# Mutating a minibinder against a YCII-related protein

The target was a YCII-related domain-containing protein from Lactobacillales.

Target sequence: MFLINITIKDDLVPKEEAESRLAGHRAWFTKQFEKGSFLIVGPYKDKGMAGLIIAQADSRAAIESIITQDAYYPDYASYDISEFTANMVANNITAFKGK

Starting binder sequence: SKLSKKEKKEVYKSLGKIIKLLYEVMKLQRKGASDEEIDELWAKVFKEVRKAAKELKKKLPVTEDDVWDVVNDVLIKAYDKFEKEKNQ

Here is the predicted structure of the unmutated complex.
């Protein structure tokens, strides 16, 4: 599984592109969530313009390919990818949607 | 996607519900609606894209991603039009 740490470089986004870039970014992670590639998606509460994605894919290259489809890629976000094993997953994880 | 110009027109004709939903997304985003509300509307958009792709596959060599690419083009063009109108 993969952890993707995203930081948006909002100050670099041209004003005339800001709304379309945000809409495209939301479309991107929603597509991947509905397809089952992204399992958890959410903004950090203690950092502005940053968020976390827990993803599943067959390889790092597959995750990198998905990232290239983000509307902020490559110039307007940074992506930190870590591969991990989900050794423990709580049965009640879905009870925390929106929390 | 390597859709011909004629094929892209056929895809566009089948996007009527999707275009209405994209307009609602733009309205909610501009109003500052919650992330949860906007993301739920995007989930509806994706479901309509799946439905449209299923029907289009009956007559065109299209994938779900091909249809989604056309939808993203429409979205970007819609926002570009809004930016031009704001700057007048």
């Amino acid at each position: 599984m993969f952890l993707i740490n995203i930081t948006i470089k909002d100050d670099l986004v041209p004003k005339e592109e800001a709304e379309s870039r945000l809409a495209g970014h939301r479309a991107w992670f929603t597509k991947q969530f509905e397809k089952g590639s992204f399992l958890i998606v959410g903004p950090y509460k203690d950092k502005g313009m940053a968020g976390l994605i827990i993803a599943q894919a067959d390889s790092r290259a597959a995750i990198e390919s998905i990232i290239t489809q983000d509307a902020y890629y490559p110039d307007y976000a940074s992506y930190d990818i870590s591969e991990f094993t989900a050794n423990m997953v709580a049965n009640n994880i879905t009870a925390f949607k929106g929390k | 996607s390597k859709l011909s110009k004629k094929e892209k027109k056929e895809v566009y004709k089948s996007l009527g519900k999707i275009i209405k939903l994209l307009y609602e997304v733009m309205k909610l985003q501009r109003k500052g609606a919650s992330d949860e509300e906007i993301d739920e509307l995007w989930a509806k958009v994706f479901k309509e894209v799946r439905k449209a792709a299923k029907e289009l596959k009956k007559k065109l060599p299209v994938t779900e991603d091909d249809v989604w690419d056309v939808v993203n083009d429409v979205l970007i063009k819609a926002y570009d039009k809004f930016e031009k109108e704001k700057n007048q």

All structures and outcomes here came from computation, and none was checked by experiment.

## Variant 1

Changing binder Phe46 to Tyr left the ranking about level, and the starting design remained the current lead. From the binder's second helix, either ring lay against target Lys31, Glu34 and Lys35, suggesting that the added hydroxyl was simply tolerated. Elsewhere, binder Gln29 lost its hydrogen bond to target Arg26.

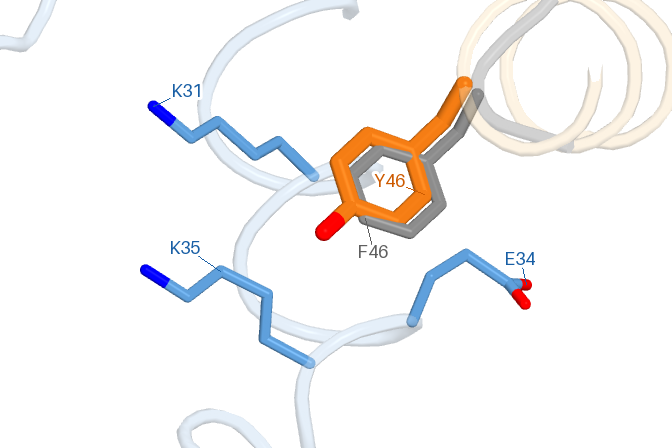
Binder Phe46 to Tyr, with the old side chain in gray, the new one in orange, and target Lys31, Glu34 and Lys35 in blue. Throughout, dashed lines are the polar contacts of just the one model drawn; only those that persist from model to model count as bonds in the text.

## Variant 2

Binder Arg50 to Lys underperformed in silico and was dropped. The arginine, in the second helix, had only grazed target Glu34 and Lys35, yet with lysine the binder could not be placed reliably. The positive charge was preserved, and such faint contacts did not explain the decline.

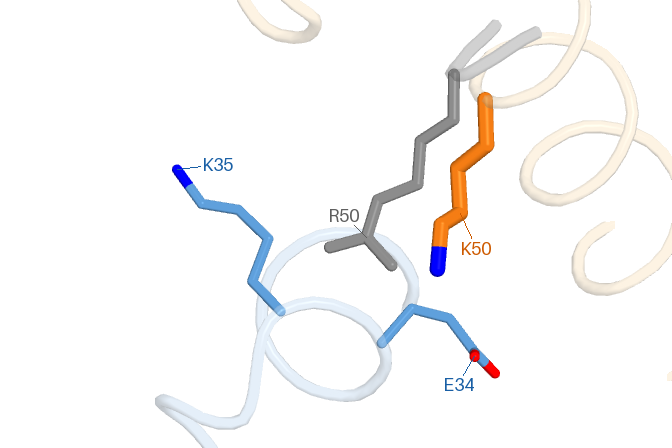
Binder Arg50 to Lys, with target Glu34 and Lys35.

## Variant 3

With binder Phe46 to His, Arg50 to His and Glu83 to Asp, the design ranked far lower, and its position on the target was uncertain. Phe46 had covered target Lys31, Glu34 and Lys35 with Arg50 at the fringe, while Glu83 in the third helix had touched target Glu16. A smaller, more polar ring at 46 may have suited the lysines' carbon chains poorly, but no mutation was isolated.

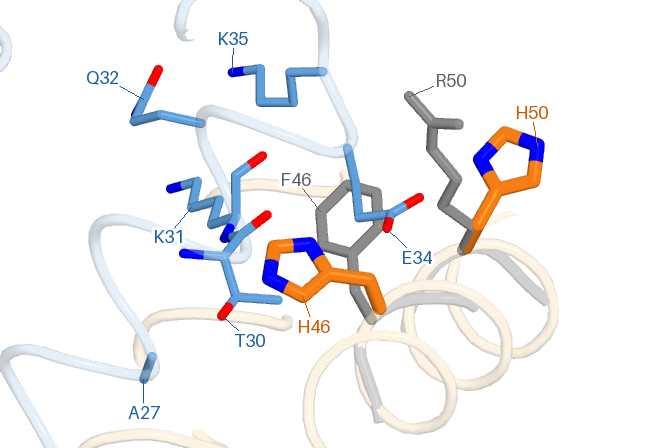
Binder Phe46 to His and Arg50 to His, overlaid on the earlier pose near target Lys31, Glu34 and Lys35.

## Variant 4

Binder Gln29 to Tyr, Trp42 to Phe and Phe46 to Pro together were far inferior by the score. No dependable complex emerged. Gln29, in the first helix, had hydrogen-bonded to target Arg26 and the Glu19 backbone, and the two rings had lain along the target helix between Ala23 and Lys35. Proline, which lacks a backbone amide hydrogen, may have disrupted the binder's second helix, though the other mutations could have contributed.

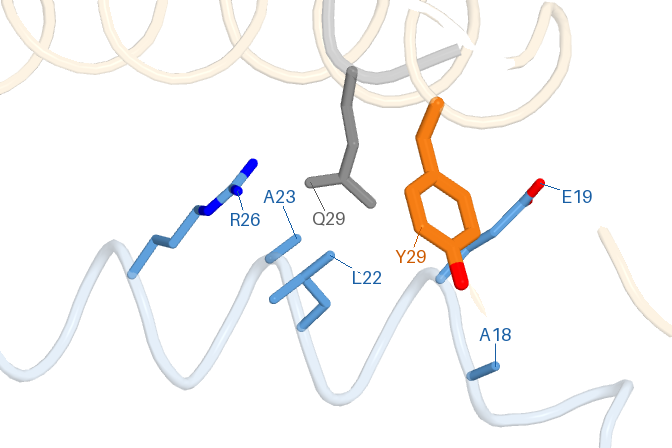
Binder Gln29 to Tyr, with target Glu19, Leu22, Ala23 and Arg26.

## Variant 5

On its own, binder Trp42 to Phe strengthened the modelled interaction, and this variant became the current lead. The phenylalanine retained the contacts with target Ala23, Arg26, Ala27 and Thr30, so the gain came with no new partner. Perhaps the smaller ring fitted more comfortably than the bulky indole against this face of the target helix.

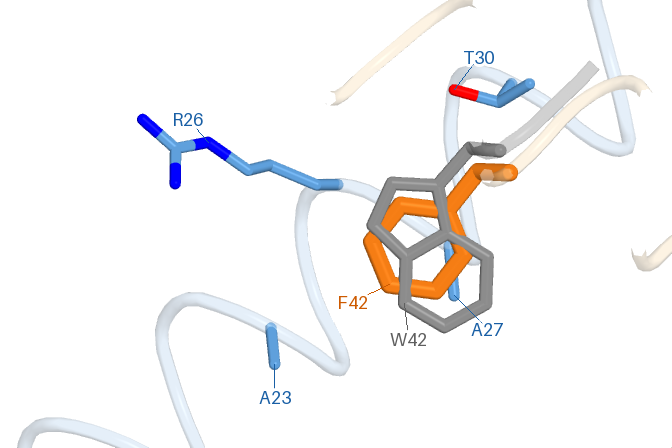
Binder Trp42 to Phe, beside target Ala23, Arg26, Ala27 and Thr30.

## Variant 6

Binder Tyr79 to Phe ranked higher and was carried forward. Both rings, projecting from the third helix, rested against target Glu19, Ser20 and Ala23. The tyrosine had made no hydrogen bond to the target, so removing its hydroxyl may have spared the cost of burying an unpaired polar group.

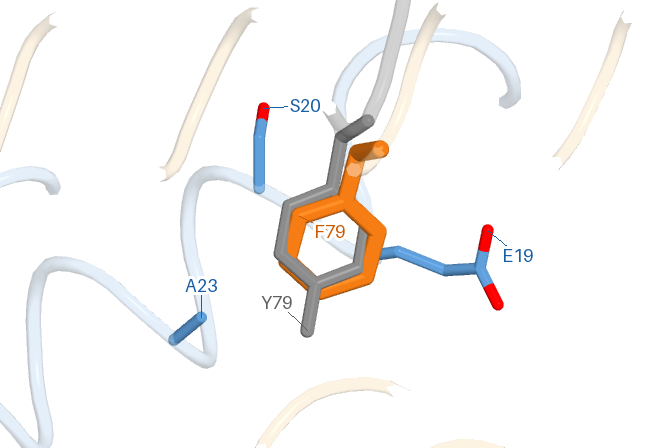
Binder Tyr79 to Phe, beside target Glu19, Ser20 and Ala23.

## Variant 7

Combining binder Phe42 to Trp, Phe46 to Leu and Ile76 to Val made the modelled interaction much weaker, with no trustworthy placement. The variant undid the gain at 42, removed the ring facing target Lys31, Glu34 and Lys35, and shortened a side chain that had skimmed target Ser20. Altering both aromatic positions plausibly hurt, although their shares were unknown.

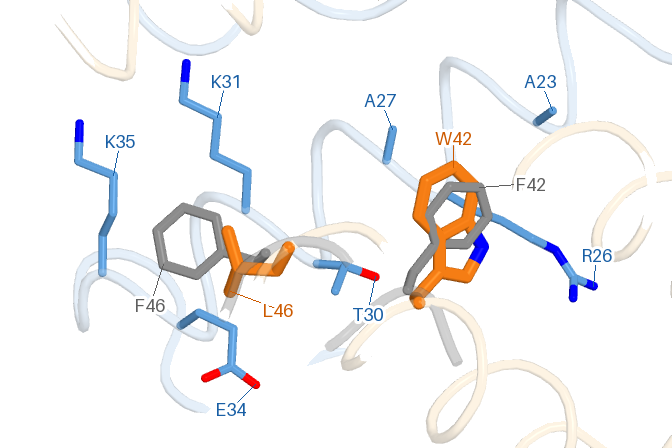
Binder Phe42 to Trp and Phe46 to Leu, along the target helix from Ala23 to Lys35.

## Variant 8

Mutating binder Asp80 to Tyr gave an inferior design by the score, and it was set aside. The aspartate in the third helix had no stable partner, and the tyrosine only brushed target Glu16. Binder Met26 gained contact with target Glu19, but binder Phe79 lost target Ala23, possibly the more valuable contact.

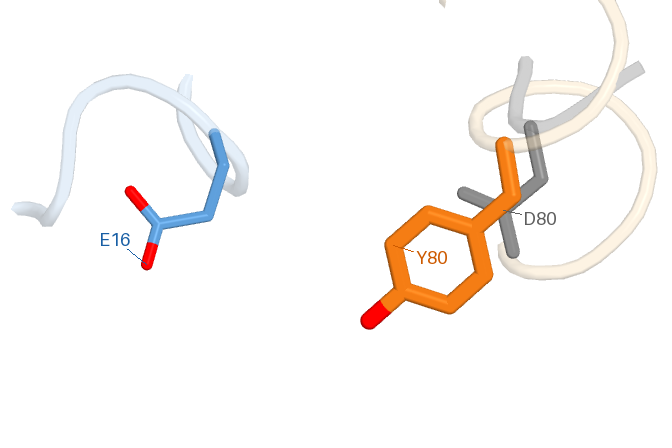
Binder Asp80 to Tyr, near target Glu16.

## Variant 9

Binder Asn72 to Gln ranked lower than the current lead. The longer amide, in the third helix, exchanged a marginal contact with target Ala27 for an equally marginal one with Gly24. Binder Phe42 also lost contact with target Ala23, hinting that the extra length disturbed nearby packing in this background.

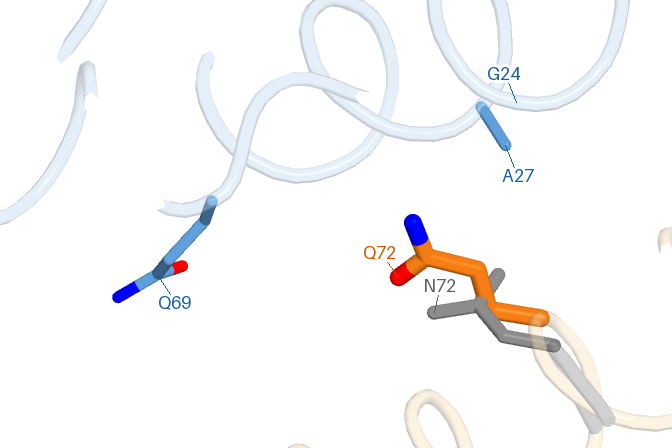
Binder Asn72 to Gln, with target Gly24, Ala27 and Gln69.

## Variant 10

A variant carrying binder Ile38 to Leu, Ala43 to Ser and Phe79 to Leu underperformed in silico. Leu38 still met target Arg26 and Ser43 hydrogen-bonded to target Glu34, but Leu79 reached only target Ser20, giving up Glu19 and Ala23. Target Arg26 gained a salt bridge to binder Asp39 and lost its hydrogen bond to binder Gln29. The new polar contacts apparently did not offset the losses.

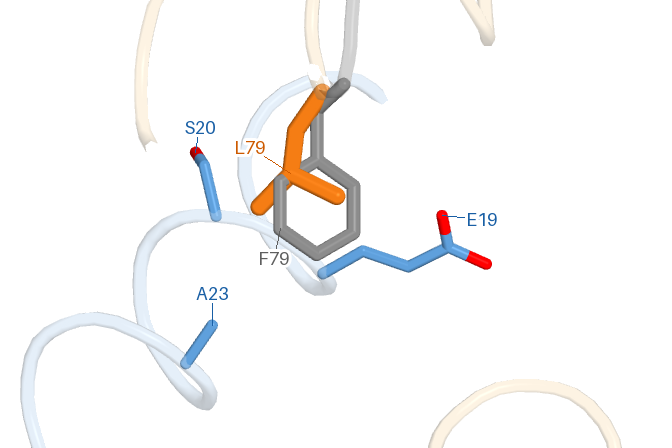
Binder Phe79 to Leu, with target Glu19, Ser20 and Ala23.

## Variant 11

Shortening binder Gln29 to Asn weakened the modelled interaction. Glutamine had hydrogen-bonded to target Arg26 and the backbone of Glu19 and Ala23 while leaning on Leu22 and Ala23. Asparagine, one carbon shorter, scarcely reached target Glu19, and binder Arg30 lost its packing there. Reach seemed to matter more than the contacts gained by binder Asp39 and Glu83.

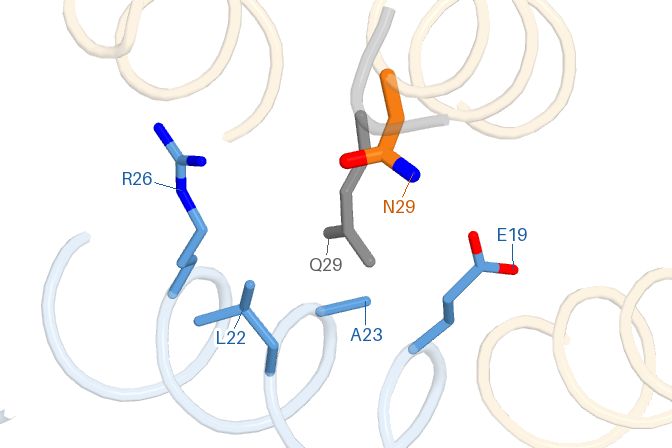
Binder Gln29 to Asn, with target Glu19, Leu22, Ala23 and Arg26.

## Variant 12

Binder Arg30 to Tyr with Asp80 to Tyr outperformed the current lead in silico, and both mutations were kept. Tyr30, in the first helix, gave up the salt bridge to target Glu19 but still lay against that residue, which gained a hydrogen bond from binder Gln29. Tyr80 settled against target Glu17, where aspartate had made no contact. Since Tyr80 alone had ranked lower, Tyr30 made the difference, by itself or through the pairing.

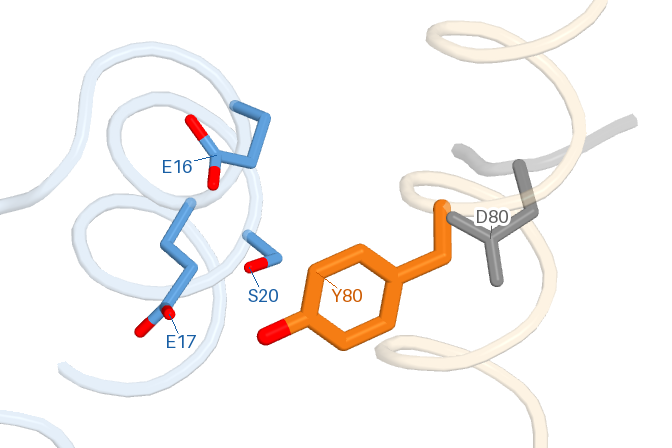
Binder Asp80 to Tyr, near target Glu16, Glu17 and Ser20.

## Variant 13

After binder Glu64 to Leu, Leu75 to Pro and Phe79 to Ile, the design ranked far lower and had no well-defined bound arrangement. All three sat in the third helix: Glu64 had grazed target Lys35, Leu75 had met target Ala23, and Phe79 had covered target Glu19, Ser20 and Ala23. A proline kink and the missing ring were both plausible causes.

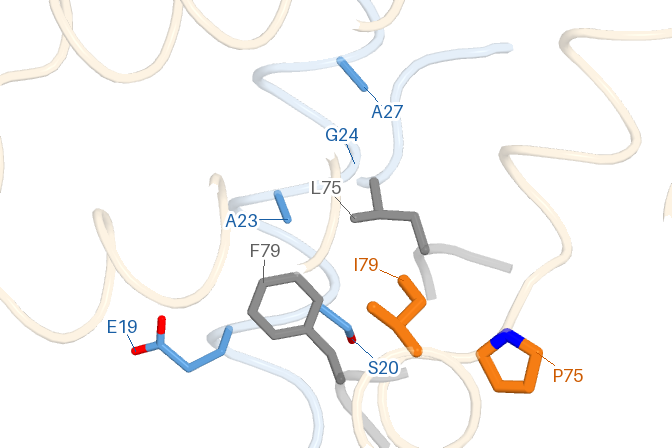
Binder Phe79 to Ile and Leu75 to Pro, overlaid on the earlier pose near target Glu19, Ser20 and Ala23.

## Variant 14

Binder Gln29 to Tyr, Asp39 to Ser and Tyr80 to Lys underperformed by a wide margin in silico. Tyr29 touched target Glu19, Leu22 and Arg26 without glutamine's hydrogen bonds. Ser39 kept only a trace of the contact with target Phe29, Lys80 left target Glu17, and binder Leu75 lost target Ala23. These losses presumably outweighed gains elsewhere, including a hydrogen bond from binder Tyr30 to target Glu19.

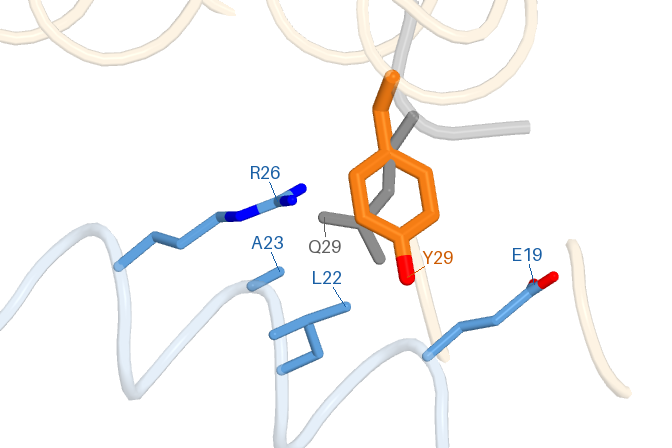
Binder Gln29 to Tyr, beside target Glu19, Leu22 and Arg26.

## Variant 15

The single mutation of binder Tyr30 to Ser was far inferior by the score. The ring had rested against target Glu19, whereas serine hardly reached it. Both side chains carry a hydroxyl, so tyrosine's value probably lay in its length and broad surface.

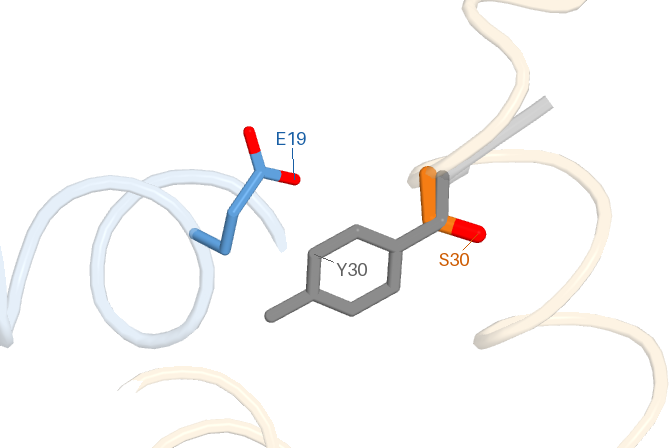
Binder Tyr30 to Ser, with target Glu19.

## Variant 16

With binder Asn72 to Ile and Phe79 to Ser, the modelled interaction became much weaker. Ile72 made fuller contact with target Ala27, but Ser79 kept only target Ser20, and binder Tyr30 lost target Glu19. Target Lys31 parted from binder Phe46 and switched its salt bridge from binder Asp65 to Asp69. The result echoed the other variants lacking a ring at 79, though each had additional mutations.

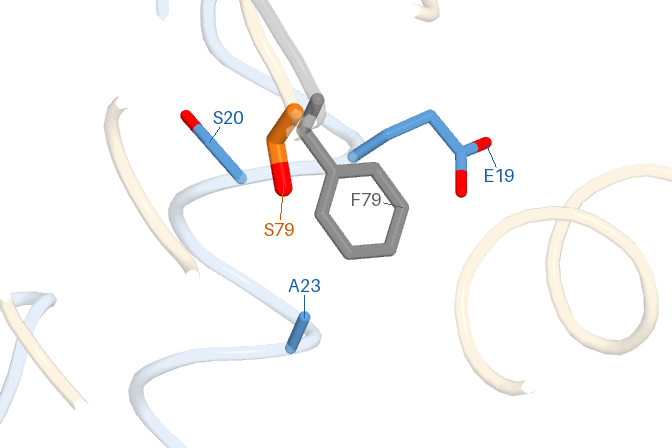
Binder Phe79 to Ser, with target Glu19, Ser20 and Ala23.

## Variant 17

Binder Gln29 to Val ranked lower and was not retained. The short, nonpolar side chain only skimmed target Glu19 and could not reproduce the hydrogen bonds to target Glu19 and Arg26. New contacts from binder Asp39 to target Thr30 and binder Tyr80 to target Glu16 apparently did not compensate.

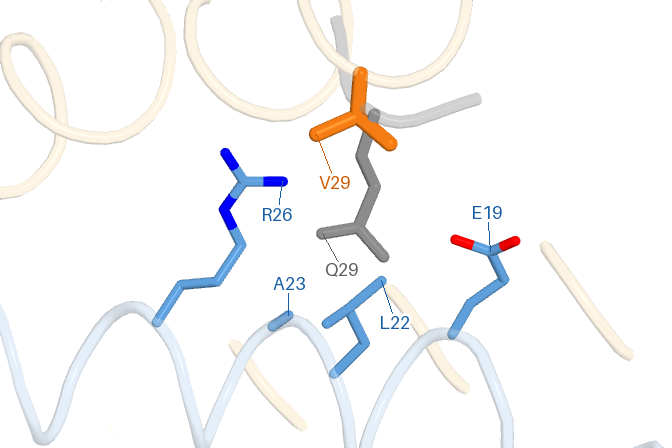
Binder Gln29 to Val, with target Glu19, Leu22, Ala23 and Arg26.

## Variant 18

Binder Glu40 to Asp, Phe46 to Tyr and Asn72 to Gln together were superior by the score and became the current lead. Asp40, in the second helix, formed a salt bridge with Lys97 in a target loop, whereas glutamate had lacked a steady partner. Tyr46 kept target Lys31 and Glu34 but lost Lys35, and Gln72 sat more fully against target Ala27. Binder Asp69 gained a salt bridge to target Lys31, while binder Gln29 lost its packing with target Ala23.

Singly, in earlier backgrounds, Tyr46 had been neutral and Gln72 unfavorable. The new salt bridges were therefore a plausible source of the gain, but Asp40 was never tested alone.

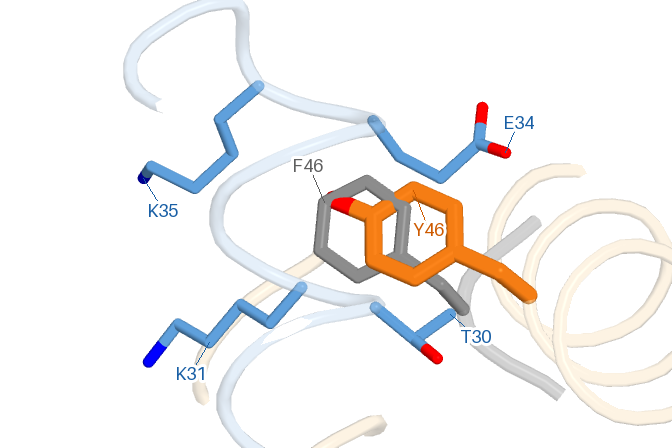
Binder Phe46 to Tyr, with target Thr30, Lys31, Glu34 and Lys35.

## Variant 19

Binder Lys47 to Gly left the modelled interaction essentially unchanged, and the current lead stood. Neither residue made lasting contact with the target. Glycine often destabilizes helices, but no clear penalty appeared at this site in the second helix.

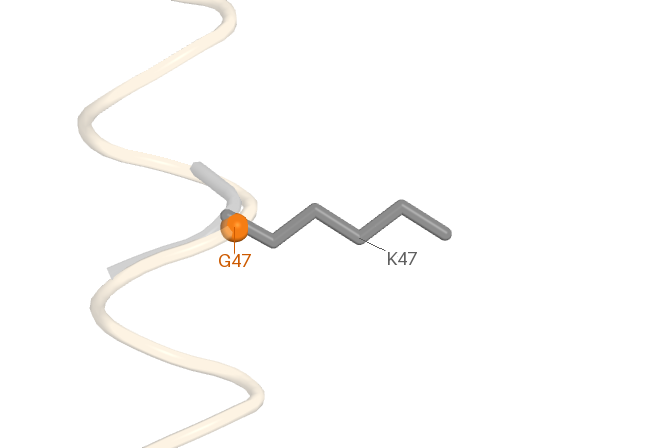
Binder Lys47 to Gly, with no target residue near enough to be drawn.

## The final design and what the predictions favored

Variant 18 was the best overall and ranked far higher than the starting binder. It carried Arg30 to Tyr, Glu40 to Asp, Trp42 to Phe, Phe46 to Tyr, Asn72 to Gln, Tyr79 to Phe and Asp80 to Tyr, and its interface was predicted with confidence.

Final binder sequence: SKLSKKEKKEVYKSLGKIIKLLYEVMKLQYKGASDEEIDDLFAKVYKEVRKAAKELKKKLPVTEDDVWDVVQDVLIKAFYKFEKEKNQ

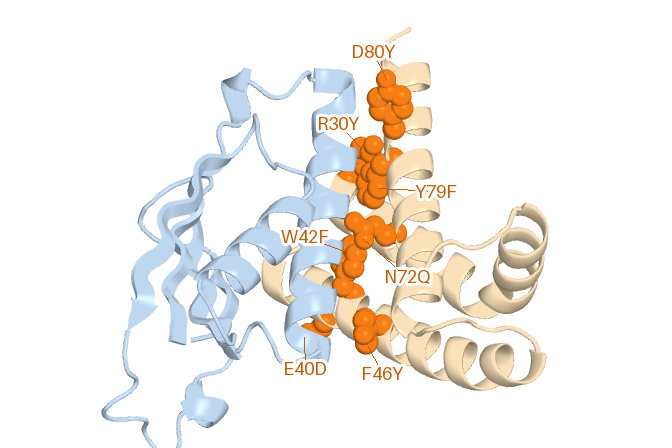
The final complex, with the target in pale blue, the binder in pale orange, and side chains that differ from the start as orange spheres.

The predictions favored aromatic side chains laid along the target helix. Phenylalanine outperformed tryptophan in silico at binder position 42, over target Arg26, Ala27 and Thr30, and outperformed tyrosine at 79, over target Glu19, Ser20 and Ala23. Binder position 46 accepted either phenylalanine or tyrosine against target Lys31 and Glu34. Around target Glu19, the preferred binder pair was Tyr30 for surface contact and Gln29 for hydrogen bonds, which extended to target Arg26.

Acidic binder residues matched the target's positive charges, with Asp35 meeting target Arg26, Asp65 meeting target Lys31 and Lys35, Asp69 meeting target Lys31, and Asp40 meeting target Lys97. Binder Ile38, Trp68 and Leu75 added nonpolar contact. None of these was tested individually, and binder Gln72 and Tyr80 were favored only in combinations.

The predictions argued against shortening binder residues 29 and 30 or exchanging binder Arg50 for lysine. On the less direct evidence of combined mutations, they also discouraged proline within the binder's helices and replacing the six-membered aromatic rings at 46 and 79.